Side-chain edits in an antibody Fv modelled against glycine cleavage system H protein

The starting design is an antibody Fv that sits with its CDR-H3 loop along a strand of bacterial glycine cleavage system H protein and its CDR-L1 loop against a nearby helix. All structures and binding effects described here are computed, and none is measured.

Target: MKYTESHEWIDLEGSIGTVGVTDYAQKELGDIVYVELPEVGKEVNAGDEIAVLESTKAAADIYAPVSGTIIEVNEVLNDQPEEINISPMDDGWLFKIELKDKDELDQLMSQSEYLETVQ

Starting design: VH: QVQLLESGGKLVKPGGSLRLSCAASGFTDEKYFEIWIRQAPGKGLEWISYILHDGNIKIYADSLMGRFTISRDNAKNSLYLQMNSLRTEDTAVYYCARAERIRINKIFSLYIIKHWGQGTLVTVSS VL: DIVMTQSPLSLPVTPGEPASISCRSSQSLVNSNGINLLEWYLQKPGQSPQLLIYLGSTRLSGVPDRFSGSGSGTDFTLKISRVEAEDAGVYYCMQNRQPPRTFGGGTKVEIK

The two are predicted to dock like this:
């Protein structure tokens, strides 16, 4: 599992990465009431703004951790956005991306590196 | 230059209904919440309802129990509060307010109430 | 809900003298980045509230520098270095740490 400075995680299985927000990010937002998910089939570059999480007090912009094509979104979040608070690292995943270039993962942080940035 | 102007406050009997309006002018921000906040006579401020600028999020204080409905008309740049089943405890000055999205770091933004209207008085009495 | 407690309830002040208003929250208002999610408002007589300070200590543009906010966690202070007649009114703190947003009970500043 790899992490970004903007508090996304990506978990790779083959050429497909599952992306969500870290436990730190969901705590900073508070209770999430709305999620703007990307369209399936959208092509993105690493660092592109592709989703938004809204709470009653705050918003977070979500950036693509890698370049690729959005192949799936977690449609449960349309009705149950609180899953991001309850299970940010599991059931609260946001989207799946098919990686264009696996070498981009080498630019991302390990878990221990990430935990040092949020202390 | 920016202005929020409430209207529609008046005397109503318990059980009655009333619709408040808030006209916004001079604003250029695209990301905001609009908010109804009330102040009972001699009391402090109480948040009651707010709506995201595009209407996709509407939030109510639990104490309202579905009696109030917030809405907006983007073409008129106007905010509304429909109040039903009014009670004497709803007697208050009702303010509209606007919370702007302010970036606090690279990722996160916070909604901060920067603008208030002048208020409109609702009196619920027999 | 986070309870906000202000003191004093009433504060008579001679013009030109300092004033200090305390606000205490039932829970910490600091986020993981050390940012205090507390705001101060002034409601002048016959007027609506107006924002003075947000993020614990950041003055809104146009607010005189005689107003300062300080504190962290659960204890916050608004100071007015030299009170002027136009500063009379009721001061409210408000937490923006978690919904529902909640206000303190107010501190009435009166000019003697």

Numbering runs sequentially along each chain and follows no antibody scheme. Heavy Ile107, Ser109 and Tyr111 form backbone hydrogen bonds with target Asp61, Ala59 and Lys57, respectively. Heavy Arg101 and Arg103 form salt bridges with target Glu54 and Asp61, while CDR-L1 meets target Tyr24 and Glu28. Each design is compared with the reference, the best design so far.

Design 1. Heavy p.Phe108Ile, in CDR-H3, is predicted to impair binding. The phenylalanine lies against target His7, Glu28, Leu29 and Ala60, a surface that a smaller, branched side chain may cover poorly. The variant cannot be placed reliably, so its contacts are unknown.

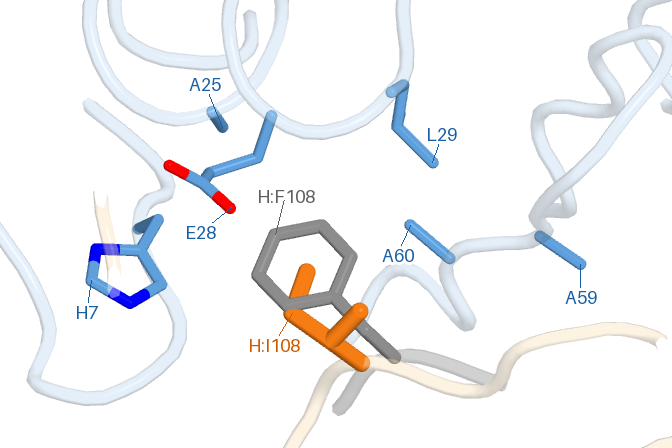
Heavy p.Phe108Ile, with the old side chain in gray, the new one in orange and target residues, including His7, Glu28, Leu29 and Ala60, in blue. These views use one predicted model apiece and draw its polar contacts as dashes; only those that persist from model to model count as bonds in the text.

Design 2. With light p.Ser32Asn, in CDR-L1, predicted affinity falls. The serine touches target Tyr24 and hydrogen-bonds to target Glu28. A longer amide may not suit this particular arrangement, although the edited complex is too uncertain to confirm that.

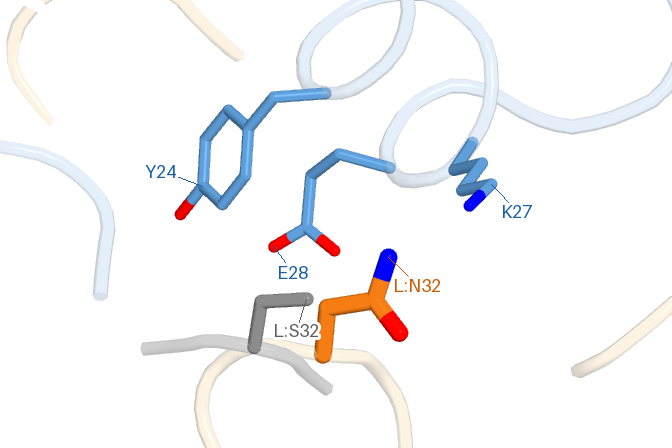
Light p.Ser32Asn beside target Tyr24, Lys27 and Glu28.

Design 3. Heavy p.Leu110Val, in CDR-H3, is predicted to bind more weakly. The leucine rests on target Ala58, and shortening it may cost nonpolar contact in this setting. No dependable placement emerges for the valine.

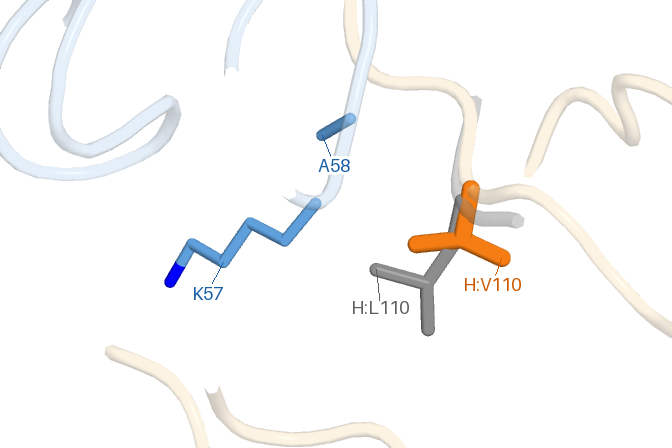
Heavy p.Leu110Val near target Lys57 and Ala58.

Design 4. Heavy p.Ser109Val in CDR-H3 is combined with light p.Pro99Asp in CDR-L3, and the modelled interface deteriorates. In the reference, the serine backbone pairs with target Ala59 and the proline touches target Thr56. Crowding by valine or loss of the rigid proline ring could be responsible, but the new geometry is unresolved and neither edit is isolated.

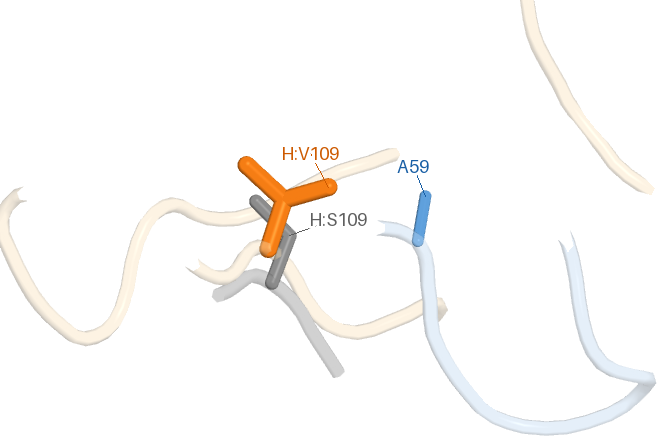
Heavy p.Ser109Val opposite target Ala59.

Design 5. Light p.Asn31Arg, in CDR-L1, is predicted to bind worse. The asparagine lies against target Glu28 and hydrogen-bonds to it. Arginine offers a complementary charge but may be too long for the site; its position is not reliably modelled.

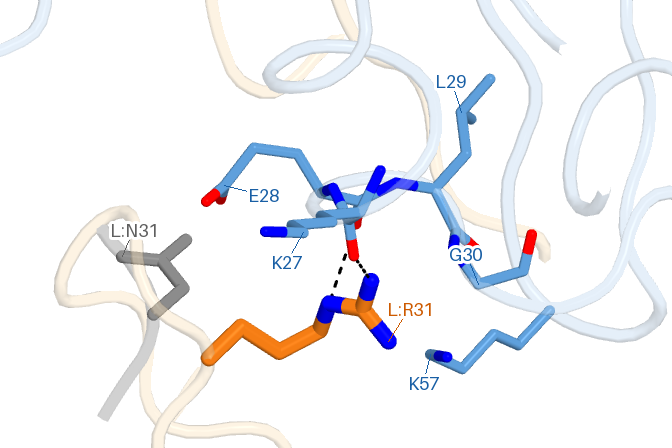
Light p.Asn31Arg near target Lys27, Glu28 and Lys57.

Design 6. Predicted affinity falls with heavy p.Ile59Asn, in CDR-H2. The isoleucine packs against target Thr56, and a polar amide is plausibly a poor substitute for that hydrocarbon surface. The variant's contacts remain uncertain, and the starting design is still the reference.

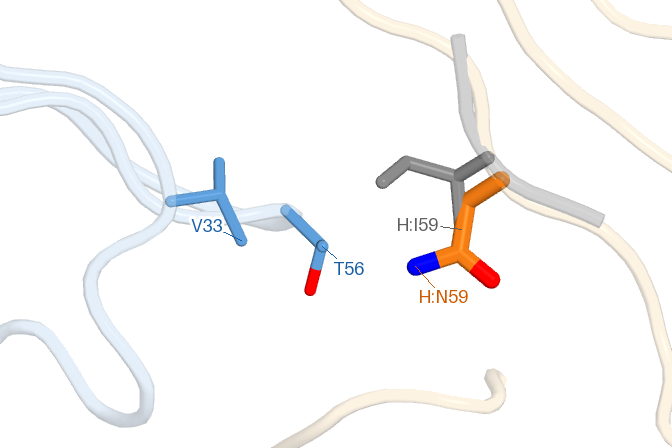
Heavy p.Ile59Asn, overlaid on the earlier design's pose, with target Val33 and Thr56.

Design 7. With heavy p.Ile107Trp, in CDR-H3, predicted affinity rises sharply. Tryptophan keeps the isoleucine's contacts with target Ser6 and Ala60 and its backbone bond to Asp61. It also reaches target His7, Ala25 and Glu28, hydrogen-bonding to His7. The indole, broad and equipped with a hydrogen-bond donor, appears to fill space that isoleucine leaves open. Nearby, heavy Lys106 gains contact with target Tyr63, and heavy Phe108 exchanges target Ala60 for Ala58. This design becomes the reference.

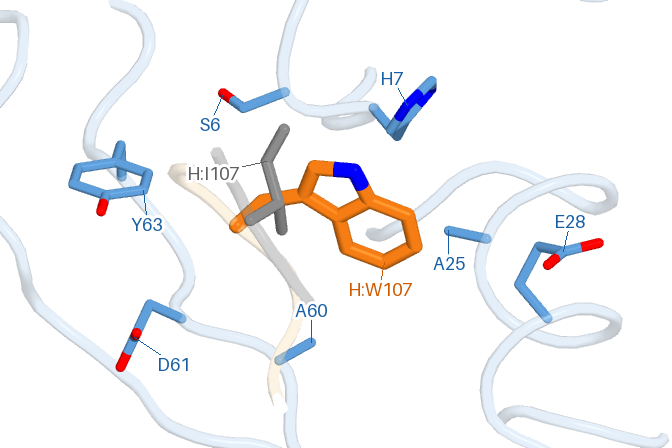
Heavy p.Ile107Trp among target Ser6, His7, Ala25, Glu28, Ala60 and Asp61.

Design 8. Together, heavy p.Arg101Tyr in CDR-H3 and light p.Ser32Tyr in CDR-L1 are predicted to impair binding severely. The arginine forms a salt bridge with target Glu54, which neutral tyrosine cannot replace. The serine now hydrogen-bonds to target Tyr24, where a bulky ring may not fit. Either edit could explain the loss, and no trustworthy structure separates them.

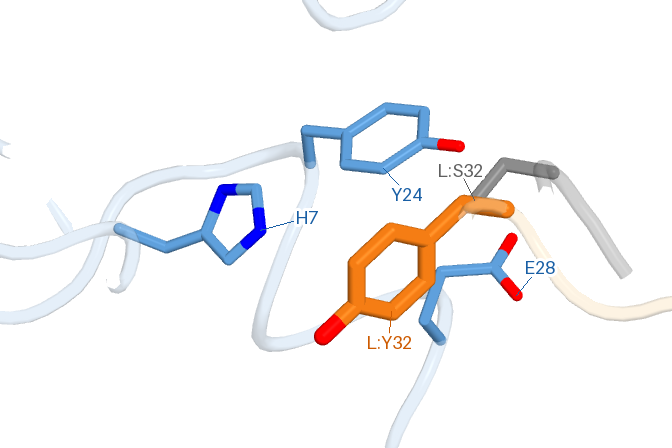
Light p.Ser32Tyr near target His7, Tyr24 and Glu28.

Design 9. Light p.Leu37Tyr, in CDR-L1, is predicted to bind more tightly. Leucine only grazes target Lys57, whereas tyrosine packs against it and hydrogen-bonds to target Glu28. The longer aromatic side chain seems to close a gap, although light Arg101 loses its packing against the same lysine. The edit is carried forward.

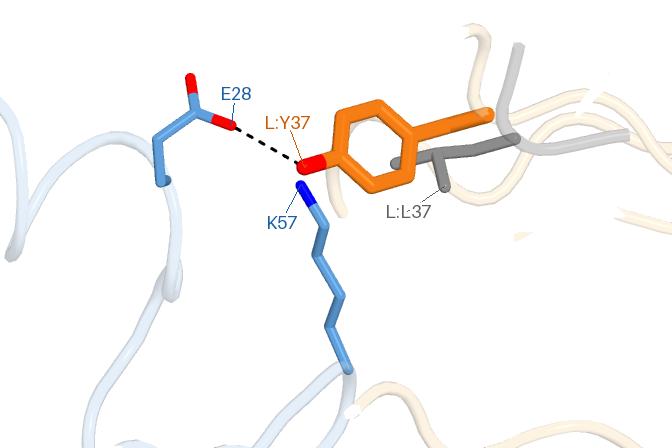
Light p.Leu37Tyr with target Glu28 and Lys57.

Design 10. Light p.Ser32Asp leaves predicted binding about the same. In the current reference, the serine hydrogen-bonds to the backbone of target Val118, while aspartate finds no lasting partner. Light Asn33 gains contact with target Tyr24, and light Arg97 loses a salt bridge with target Glu28. These changes may offset each other, and the edit is not kept.

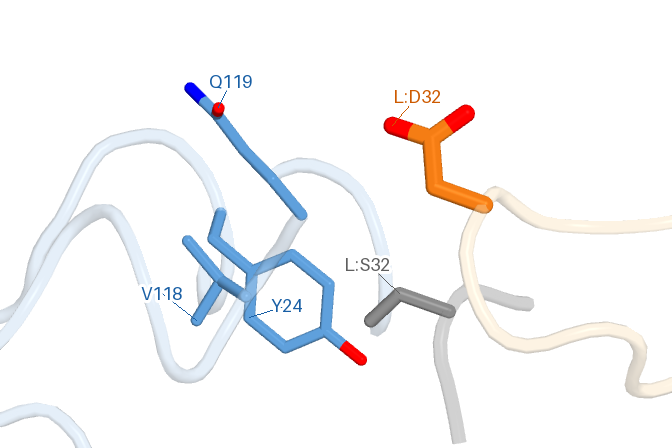
Light p.Ser32Asp near target Tyr24, Val118 and Gln119.

Design 11. The modelled interface deteriorates with light p.Tyr37Gln. Glutamine only brushes target Glu28 and Lys57, both of which tyrosine engages, and heavy Tyr50 loses contact with target Thr56. As with leucine, a nonaromatic side chain apparently cannot match the ring's reach and packing surface. Tyrosine stays.

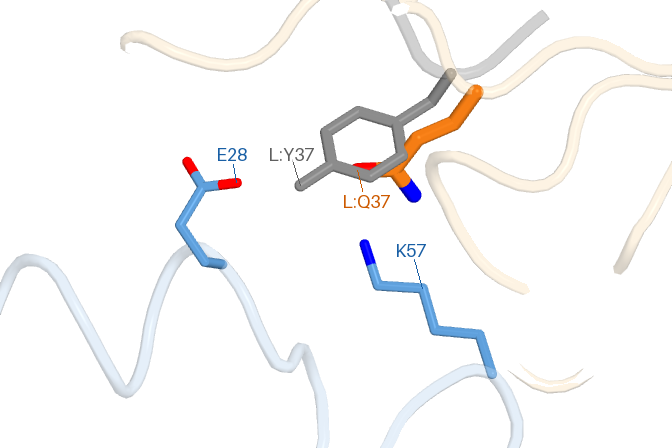
Light p.Tyr37Gln beside target Glu28 and Lys57.

Design 12. The CDR-H3 pair heavy p.Ser109Gly and heavy p.Tyr111Lys is predicted to bind more weakly. Both positions keep their backbone bonds. Lysine replaces the tyrosine's hydrogen bond to target Glu54 with a salt bridge and adds a bond to the backbone of target Ser55, so the contacts do not explain the result. Glycine may loosen the loop, or the aromatic ring may be missed.

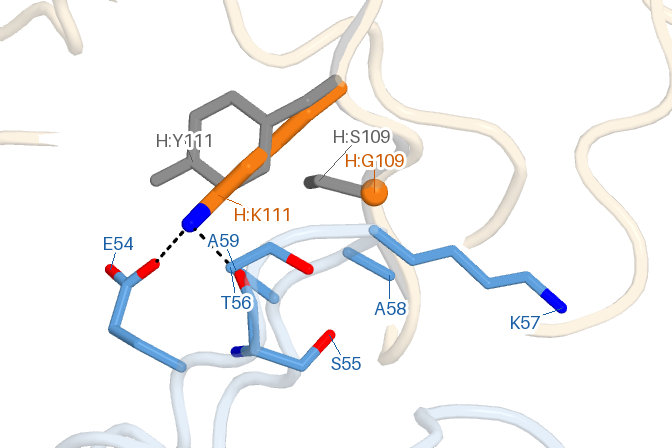
Heavy p.Tyr111Lys and p.Ser109Gly along target Glu54 to Ala59.

Design 13. Predicted affinity is essentially unchanged by heavy p.Tyr50Phe, in CDR-H2. Removing the hydroxyl reduces the packing against target Thr56 to a marginal touch, which suggests that this contact contributes little. The reference keeps tyrosine.

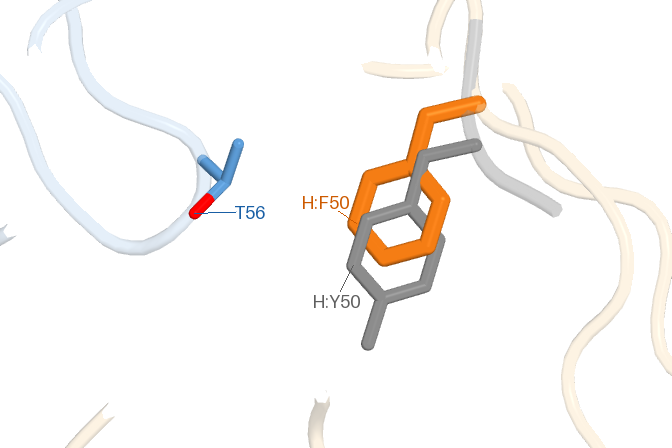
Heavy p.Tyr50Phe next to target Thr56.

Design 14. Light p.Ser32Asn, now made on the current reference, is predicted to bind about equally well. Asparagine retains the bond to the backbone of target Val118 and adds contact with target Tyr24, while heavy Leu52 meets target Tyr34. The contrast with design 2 may arise because the serine no longer engages target Glu28. The reference stands.

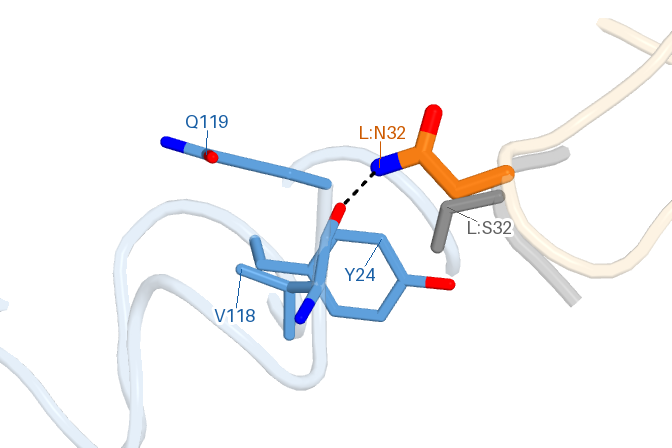
Light p.Ser32Asn with target Tyr24, Val118 and Gln119.

Design 15. With heavy p.Phe33Trp in CDR-H1 and heavy p.Leu110Val in CDR-H3, the modelled interface improves. Tryptophan keeps the phenylalanine's packing against target Ser55 and Thr56, extends to Val33 and hydrogen-bonds to the Ser55 backbone. Valine only skims target Lys57 and Ala58, where leucine rested on Lys57. Heavy Lys31 gains a salt bridge with target Glu36, though light Tyr37 and Arg97 lose their polar links to target Glu28. The indole's added reach is a plausible contributor, but neither edit is tested alone on this reference. Both are carried forward.

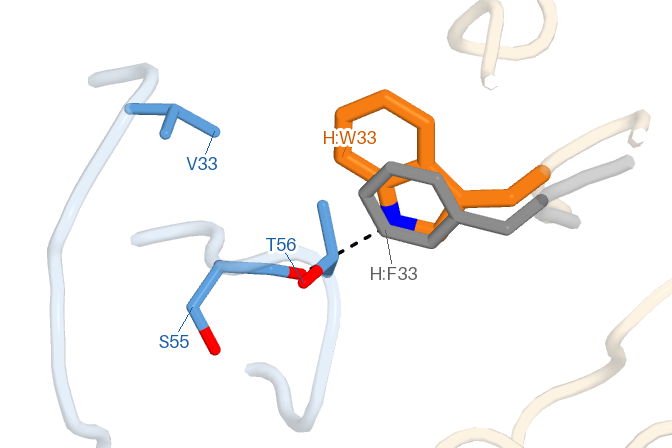
Heavy p.Phe33Trp beside target Val33, Ser55 and Thr56.

Design 16. Heavy p.Leu52Trp, in CDR-H2, makes no appreciable difference to predicted binding. Leucine contacts target Tyr34 and Glu54, whereas tryptophan contacts only Glu54. The extra bulk finds no new partner, and leucine is retained.

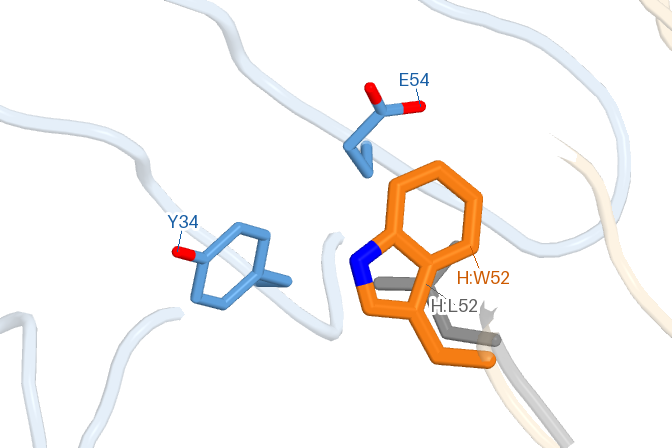
Heavy p.Leu52Trp near target Tyr34 and Glu54.

The best overall is design 15, which carries heavy p.Phe33Trp, p.Ile107Trp and p.Leu110Val together with light p.Leu37Tyr. It is predicted to bind far better than the starting design, and its interface is modelled with confidence.

Final design: VH: QVQLLESGGKLVKPGGSLRLSCAASGFTDEKYWEIWIRQAPGKGLEWISYILHDGNIKIYADSLMGRFTISRDNAKNSLYLQMNSLRTEDTAVYYCARAERIRINKWFSVYIIKHWGQGTLVTVSS VL: DIVMTQSPLSLPVTPGEPASISCRSSQSLVNSNGINYLEWYLQKPGQSPQLLIYLGSTRLSGVPDRFSGSGSGTDFTLKISRVEAEDAGVYYCMQNRQPPRTFGGGTKVEIK

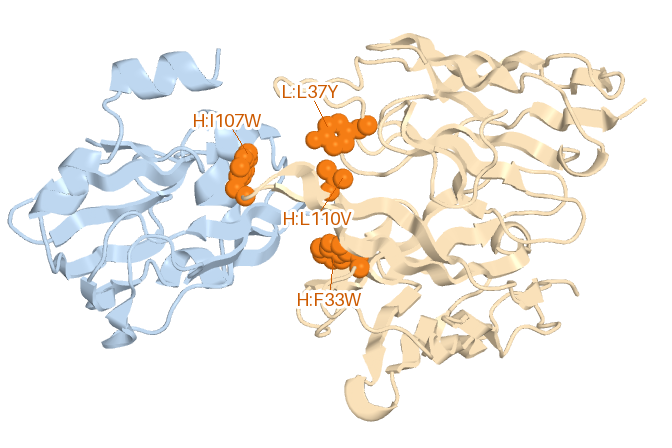
The whole final complex, with the target in pale blue, the binder in pale orange and side chains that differ from the start as orange spheres.

For this target, the predictions favor a CDR-H3 backbone paired with target Lys57, Ala59 and Asp61, supported by arginines at heavy 101 and 103 facing target Glu54 and Asp61. The clearest side-chain preference is tryptophan at heavy 107, spanning target His7, the helix and the strand. Phenylalanine suits heavy 108 against target Leu29, and tyrosine suits light 37 against target Lys57. Tryptophan at heavy 33 and tyrosine at heavy 111 also appear suitable, although that evidence comes from paired edits.

The predictions disfavor isoleucine at heavy 108, glutamine at light 37, arginine at light 31 and asparagine in place of the nonpolar heavy Ile59. Edits at light 32 and heavy 110 fare differently as their surroundings change, and those at heavy 50 and 52 offer no gain. Larger aromatic side chains are favored where they reach additional target surface while leaving the backbone pairing and the heavy-chain salt bridges intact.